The target is a nucleotidyltransferase from Actinomycetota.

Target sequence: MADIERVYRQIAQIAEKEGAQRVILFGSRARGTNLPKSDIDIAVEGCPHPEAFEDAVQNDLWSLLMVDVVNLDETVSPALRAEIERDGRVLYEKAR

Starting minibinder sequence: SKLRKEIIELLALLYKKIEGLNEFLKRRARRLASILRNMAKRAFAEWEAVPKSKRRRTRRRLEDIKADVESLIRQVELQ

The predicted pose of the binder on its target:
């Protein structure tokens, strides 16, 4: 089932299909401090249907790992936004 | 073939190990296992349908499926 990088590519494919503008990996996996069982923490921006995006990343990935989705278009605490900006790794960004 | 037998045995082992998970993870793992089982069934059928000289692509698919079954077993074991 391959490495975590395959899972990140799957998230990017879902983001493109769902019309998101950008998806950012954050948290322990972005910092490289994760355990093998650590959740996948992602933030999504500019997604027309964020609930559909979340359903897809929970159900369509080739992984037993939990995915935590933060929607940046909603109210997000300054601390969490700063963490995403500090540690974030862009997994998907819509071409201009 | 030997690869077919290995995959069938690994799938049986996978399903047995899945039974040890909590209900939430069991449901998710069964979904992934079902996908692998169906992929294997299609590849087995293709293997039987093509001449032996044309089986390299199908063998590679079966090897990839075997690796994915092994990987899912490891993921289940980590839980």
């Amino acid at each position: 089932m391959a490495d975590i990088e395959r899972v990140y590519r799957q998230i990017a494919q879902i983001a493109e299909k769902e019309g998101a503008q950008r998806v950012i990996l954050f948290g322990s996996r972005a910092r490289g401090t994760n355990l093998p069982k650590s959740d996948i923490d992602i933030a999504v921006e500019g997604c027309p249907h964020p609930e559909a995006f979340e359903d897809a990343v929970q159900n369509d990935l080739w992984s037993l790992l939990m995915v935590d989705v933060v929607n940046l278009d909603e109210t997000v605490s300054p601390a969490l936004r700063a963490e995403i900006e500090r540690d974030g790794r862009v997994l998907y960004e819509k071409a201009r | 073939s030997k690869l077919r037998k290995e995959i069938i045995e690994l799938l049986a082992l996978l399903y047995k190990k899945i039974e040890g998970l909590n209900e939430f993870l069991k449901r998710r793992a069964r979904r992934l296992a079902s996908i692998l089982r169906n992929m294997a069934k299609r590849a087995f059928a293709e293997w039987e349908a093509v001449p032996k000289s044309k089986r390299r692509r199908t063998r590679r698919r079966l090897e990839d499926i075997k690796a994915d079954v092994e990987s899912l077993i490891r993921q289940v074991e980590l839980q």

All complexes described here are computer models, so every binding outcome is a prediction rather than a measurement.

## Variant 1

Is the binder predicted to bind worse after Ser71 to Leu than the template, the best design so far?

Result: Yes, it binds worse. Neither version docks reliably, so contacts cannot explain the difference. The starting design remains the template.

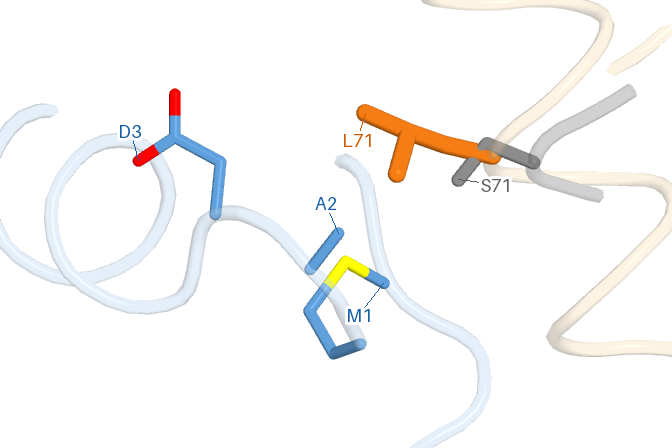
Ser71 to Leu near target Met1, Ala2 and Asp3, with the old side chain gray, the new one orange and target residues blue. Dashes in these pictures mark polar contacts in a single prediction; a bond that most other predictions lack is treated as absent in the text.

## Variant 2

What is the predicted net effect on binding of Arg28 to Lys with Leu72 to Val?

Result: A net loss. These conservative mutations, in the binder's second and third helices, leave its placement uncertain. Neither is kept.

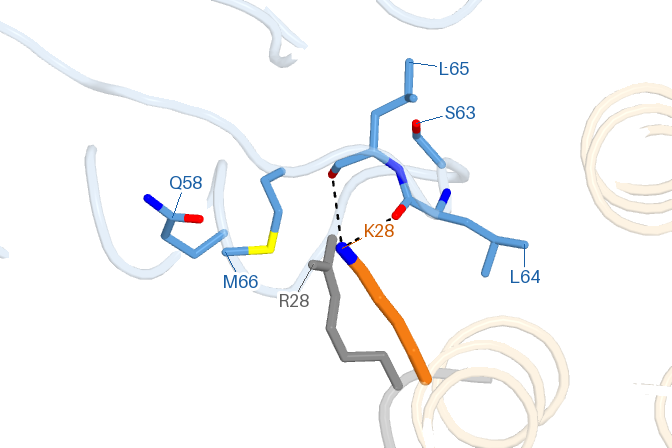
Arg28 to Lys, with target Gln58 and Ser63 through Met66.

## Variant 3

Is the predicted effect of Asp68 to Trp on affinity positive, negative or null?

Result: Positive. The binder now has a credible pose, with Trp68 on its third helix lying against target Arg6, Val7, Gln10 and Trp62. The broad ring plausibly provides an anchor between the target's helix and its Trp62 loop. This becomes the template.

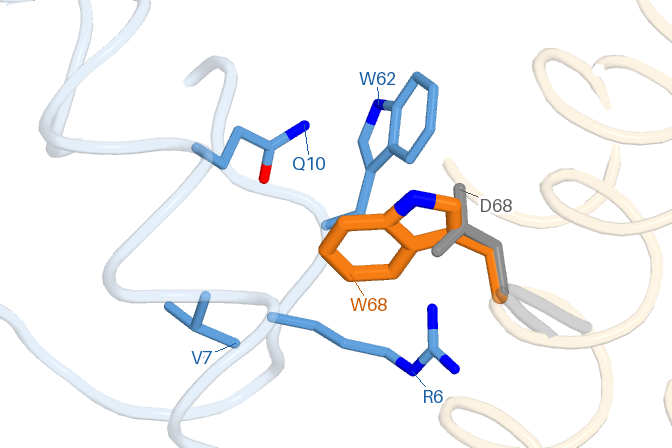
Asp68 to Trp, the old binder laid onto the new pose, with target Arg6, Val7, Gln10 and Trp62.

## Variant 4

Would you expect Trp68 to Gln with Ser71 to Lys to push affinity up or down?

Result: Down, sharply, in the prediction. The ring goes, a charge replaces a serine that only grazed target Asp3, and the docking becomes unreliable. Losing the ring's packing is a likely cause, but the mutations are not tested separately. Both are dropped.

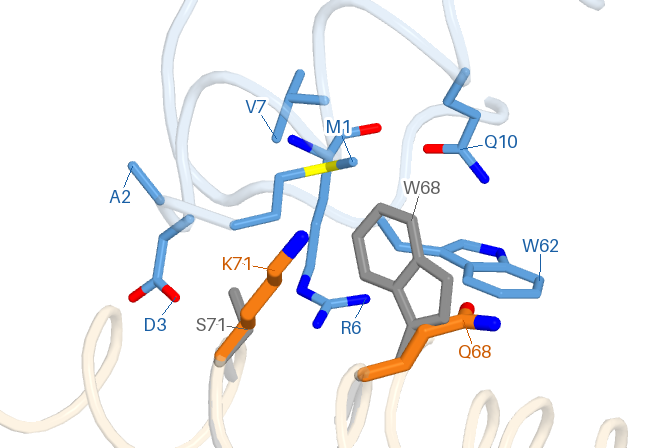
Trp68 to Gln and Ser71 to Lys, laid onto the template's pose, with target residues including Asp3, Arg6 and Trp62.

## Variant 5

If the template acquires Arg74 to Val, which way does modeled binding move?

Result: Steeply downward. Binder Arg74 forms a salt bridge with target Asp3, which short, uncharged valine cannot do. The pose is lost, suggesting that this charge pair helps position the third helix. Arg74 stays.

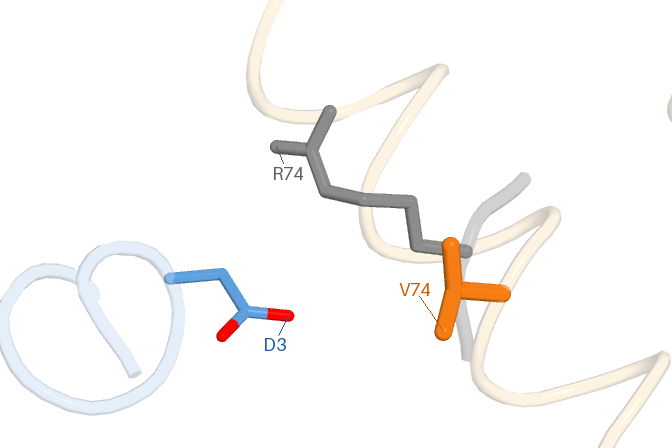
Arg74 to Val, with target Asp3.

## Variant 6

Which direction does predicted binding move with Leu72 to Gln and Gln79 to Asn?

Result: Far downward. Binder Leu72 rests against target Leu64, while the terminal Gln79 only brushes target Lys37 and Leu64. The variant has no dependable placement. Making a hydrophobic contact polar is the likelier culprit, though unproven, and both mutations are discarded.

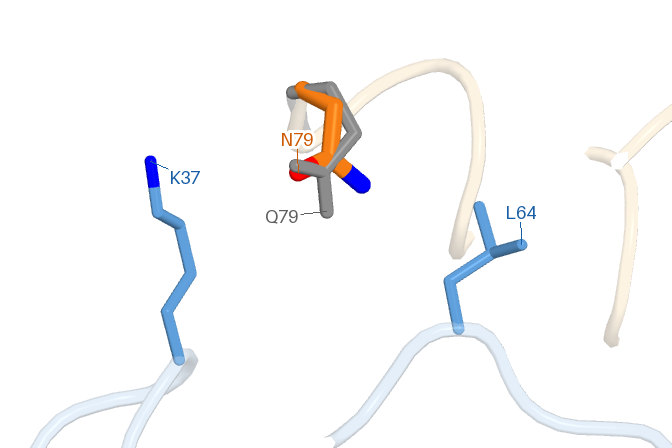
Gln79 to Asn, laid onto the template's pose, with target Lys37 and Leu64.

## Variant 7

Is the binder expected to bind worse after Leu32 to Met, Ala67 to Ser and Leu78 to Glu?

Result: Yes, much worse. In the template, Leu32 leans on target Trp62, Leu78 on target Pro36, and Ala67 just reaches target Arg6. Altering these nonpolar residues together leaves no clear pose, and the blame cannot be divided. The template is unchanged.

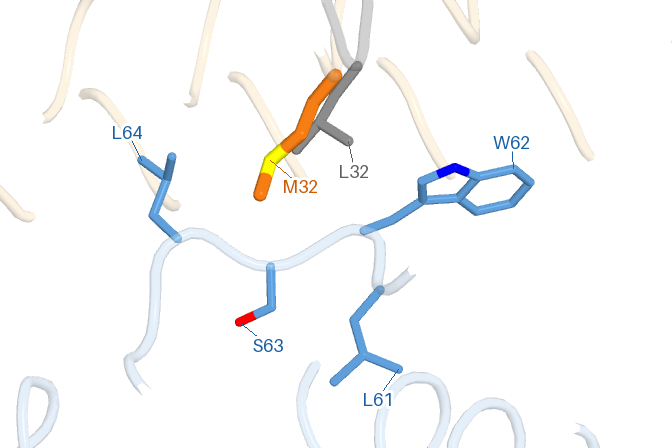
Leu32 to Met, with target Leu61, Trp62, Ser63 and Leu64.

## Variant 8

What is the net effect on modeled binding when the Trp68 template takes Ser71 to Leu?

Result: A large net gain. Where serine hardly reached target Asp3, leucine packs against both Asp3 and Arg6. Binder Arg28 gains a hydrogen bond to the backbone of target Leu61, and binder Ala29 meets target Leu64, although binder Gln75 loses its bond to the backbone of target Trp62.

The same mutation hurt in Variant 1. Here Trp68 presumably holds the helix where leucine can fill a gap. This is the new template.

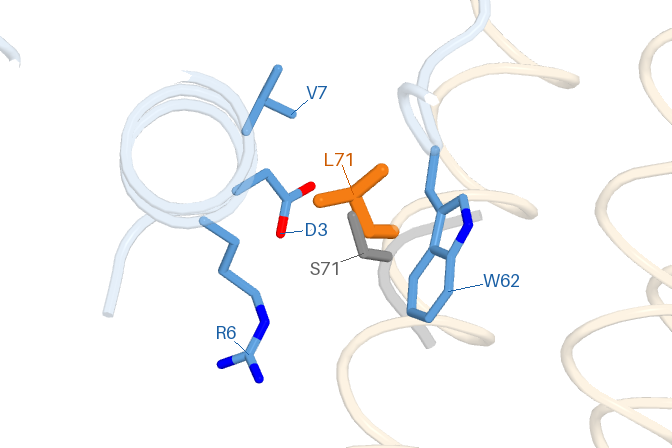
Ser71 to Leu, with target Asp3, Arg6, Val7 and Trp62.

## Variant 9

Is the computed effect of Gln75 to Met on affinity positive, negative or null?

Result: Strongly negative. Binder Gln75 hydrogen-bonds to target Ser63 and the backbone of target Leu64, and lies against both. Methionine is similar in size but lacks the amide, which may be why the pose dissolves. Gln75 is retained.

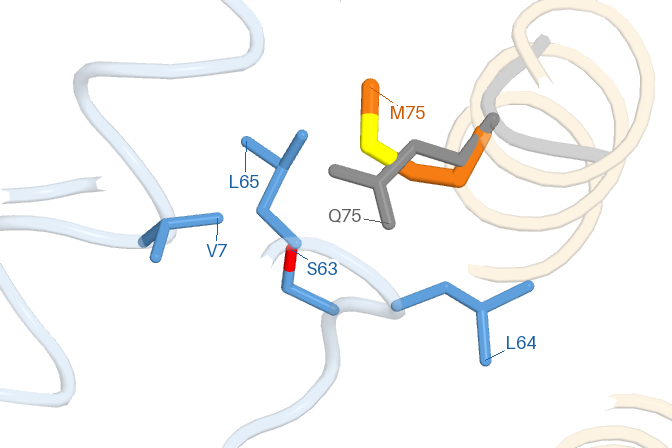
Gln75 to Met, with target Val7, Ser63, Leu64 and Leu65.

## Variant 10

In your view, does Ile35 to Ala push predicted affinity up or down?

Result: Down, by a lot. Ile35, on the binder's second helix, presses on target Trp62, and with alanine the model finds no convincing fit. The smaller side chain may leave too little packing in this particular template, which stays as it is.

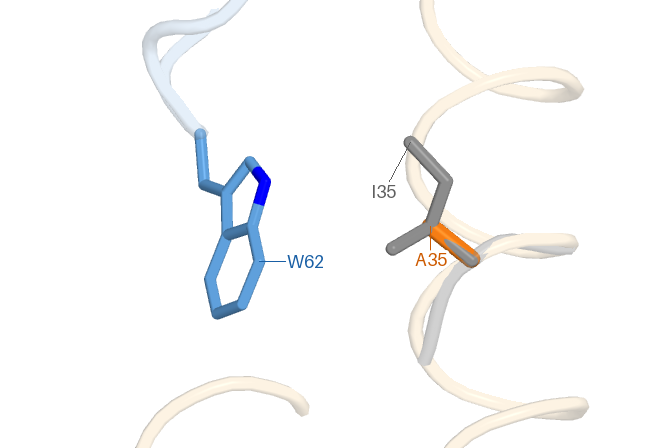
Ile35 to Ala, laid onto the template's pose, with target Trp62.

## Variant 11

Suppose the template acquires Arg31 to Gly, Ile35 to Ala and Trp68 to Asp. Where does predicted binding go?

Result: Upward. Binder Asp68 gives up the ring's contact with target Gln10, but forms a salt bridge with target Arg6 and a hydrogen bond to target Trp62, still packing against it. Binder Asp64 loses its own bridge to Arg6. Gly31 drops arginine's bond to the backbone of target Asn59, while Ala35 still touches Trp62.

Binder Leu71 now also reaches target Val7 and Trp62, and binder Arg28 shifts its backbone bonding from target Leu61 and Ser63 to Leu64.

Ala35 hurt alone, and Asp68 with Leu71 gave no stable placement in Variant 1, so the combination seems to matter. Smaller side chains may let Trp62 nestle differently between the binder's helices. All three mutations enter the template.

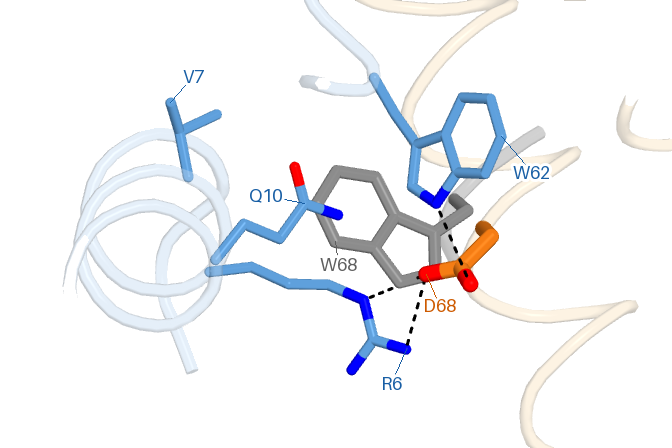
Trp68 to Asp, with target Arg6, Val7, Gln10 and Trp62.

## Variant 12

Which direction does modeled binding move with Gln75 to Met in this new template?

Result: Far downward. Binder Gln75 still touches and hydrogen-bonds to target Ser63, and methionine again leaves the docking uncertain. A loss in both settings suggests that the polar group matters. Gln75 stays.

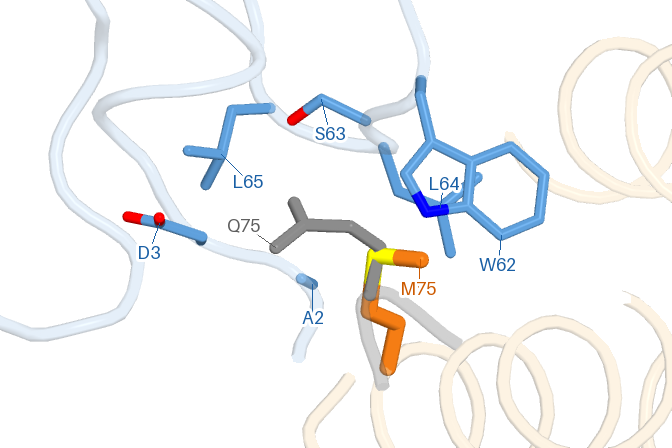
Gln75 to Met, with target residues including Trp62, Ser63 and Leu64.

## Variant 13

Is the binder predicted to be worse after Leu36 to Ile?

Result: Yes, it binds worse. Both side chains contact target Trp62, but binder Leu71 loses touch with target Val7. Binder Ala67 gains a backbone hydrogen bond to target Arg6, while binder Arg74 comes close to that residue's like charge. Isoleucine's different branching may nudge the helices out of their preferred fit. Leu36 is kept.

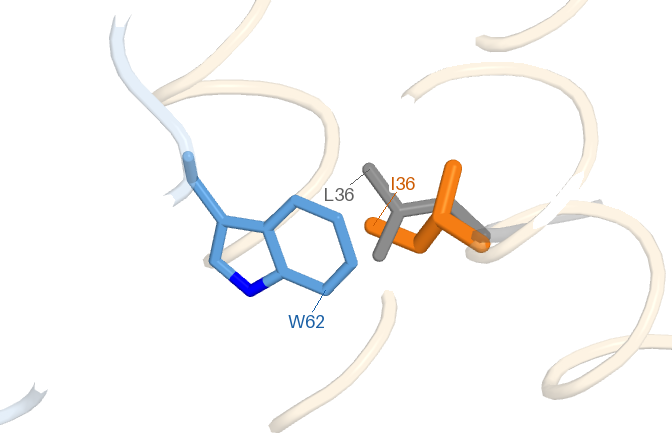
Leu36 to Ile, with target Trp62.

## Variant 14

What net effect on binding is predicted for Ala67 to Val?

Result: A large net loss. Binder Ala67 only skims target Arg6, yet valine costs the complex its defined pose. So light a contact explains little, though crowding or valine's weaker preference for helices could contribute. The mutation is dropped.

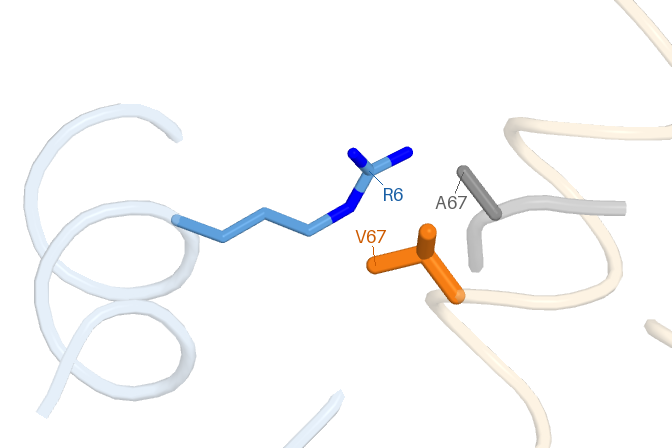
Ala67 to Val, with target Arg6.

## Variant 15

Is the expected effect of Leu36 to Ser on affinity positive, negative or null?

Result: Strongly negative. Small, polar serine cannot cover target Trp62 as leucine does, and no reliable placement remains. Together with the isoleucine variant, this suggests that both nonpolar bulk and shape count here. Leu36 stays.

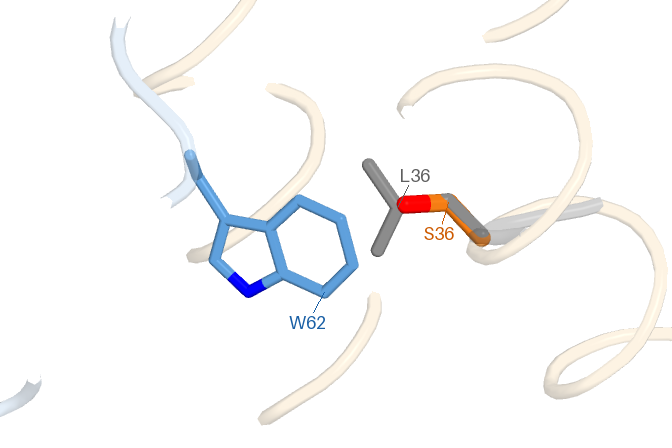
Leu36 to Ser, laid onto the template's pose, with target Trp62.

## Variant 16

Do you think Ile8 to Asp with Trp47 to Tyr pushes computed affinity up or down?

Result: Up. These positions, in the binder's first and second helices, make no lasting contact with the target before or after, so the interface does not explain the gain. Both mutations are kept.

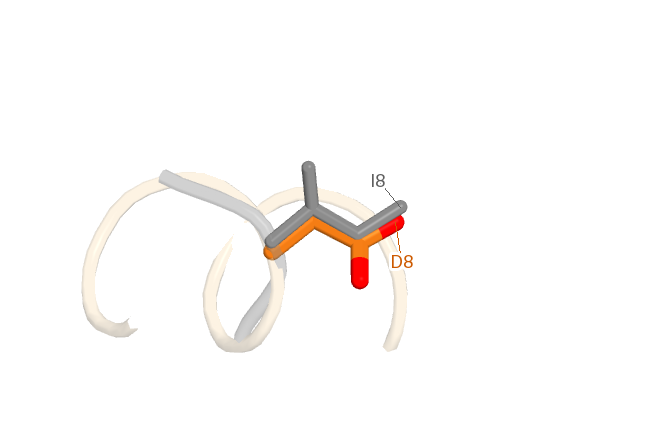
Ile8 to Asp, with no target residue close enough to be drawn.

## What the target favors

Variant 16 is the best design overall, with a confidently modeled interface and far better predicted binding than the start. It carries Ile8 to Asp, Arg31 to Gly, Ile35 to Ala, Trp47 to Tyr and Ser71 to Leu.

Final sequence: SKLRKEIDELLALLYKKIEGLNEFLKRRARGLASALRNMAKRAFAEYEAVPKSKRRRTRRRLEDIKADVELLIRQVELQ

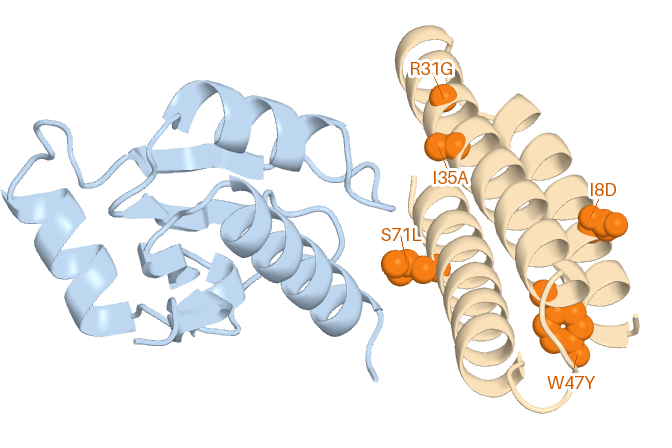
The whole final complex, with the target pale blue, the binder pale orange and side chains that differ from the start as orange spheres.

The predictions favor a nonpolar cradle for target Trp62, built from binder Leu32, Ala35, Leu36, Met39, Leu71 and Leu72. Leu71 also reaches target Asp3, Arg6 and Val7. At the edges, binder Arg28, Ala29 and Gln79 meet target Leu64, and binder Leu78 lies on target Pro36 and Lys37.

Around this core, the models favor matched polar partners: binder Arg74 for target Asp3, and binder Gln75 for target Ser63. Position 68 can supply either a broad ring or, alongside Gly31 and Ala35, an aspartate that pairs with target Arg6.

The predictions argue against nonpolar replacements at binder positions 74 and 75, isoleucine or serine at 36, and valine at 67. They also caution against judging a mutation outside its setting, since Leu71 and Ala35 each hurt in one background and belong to the best design in another.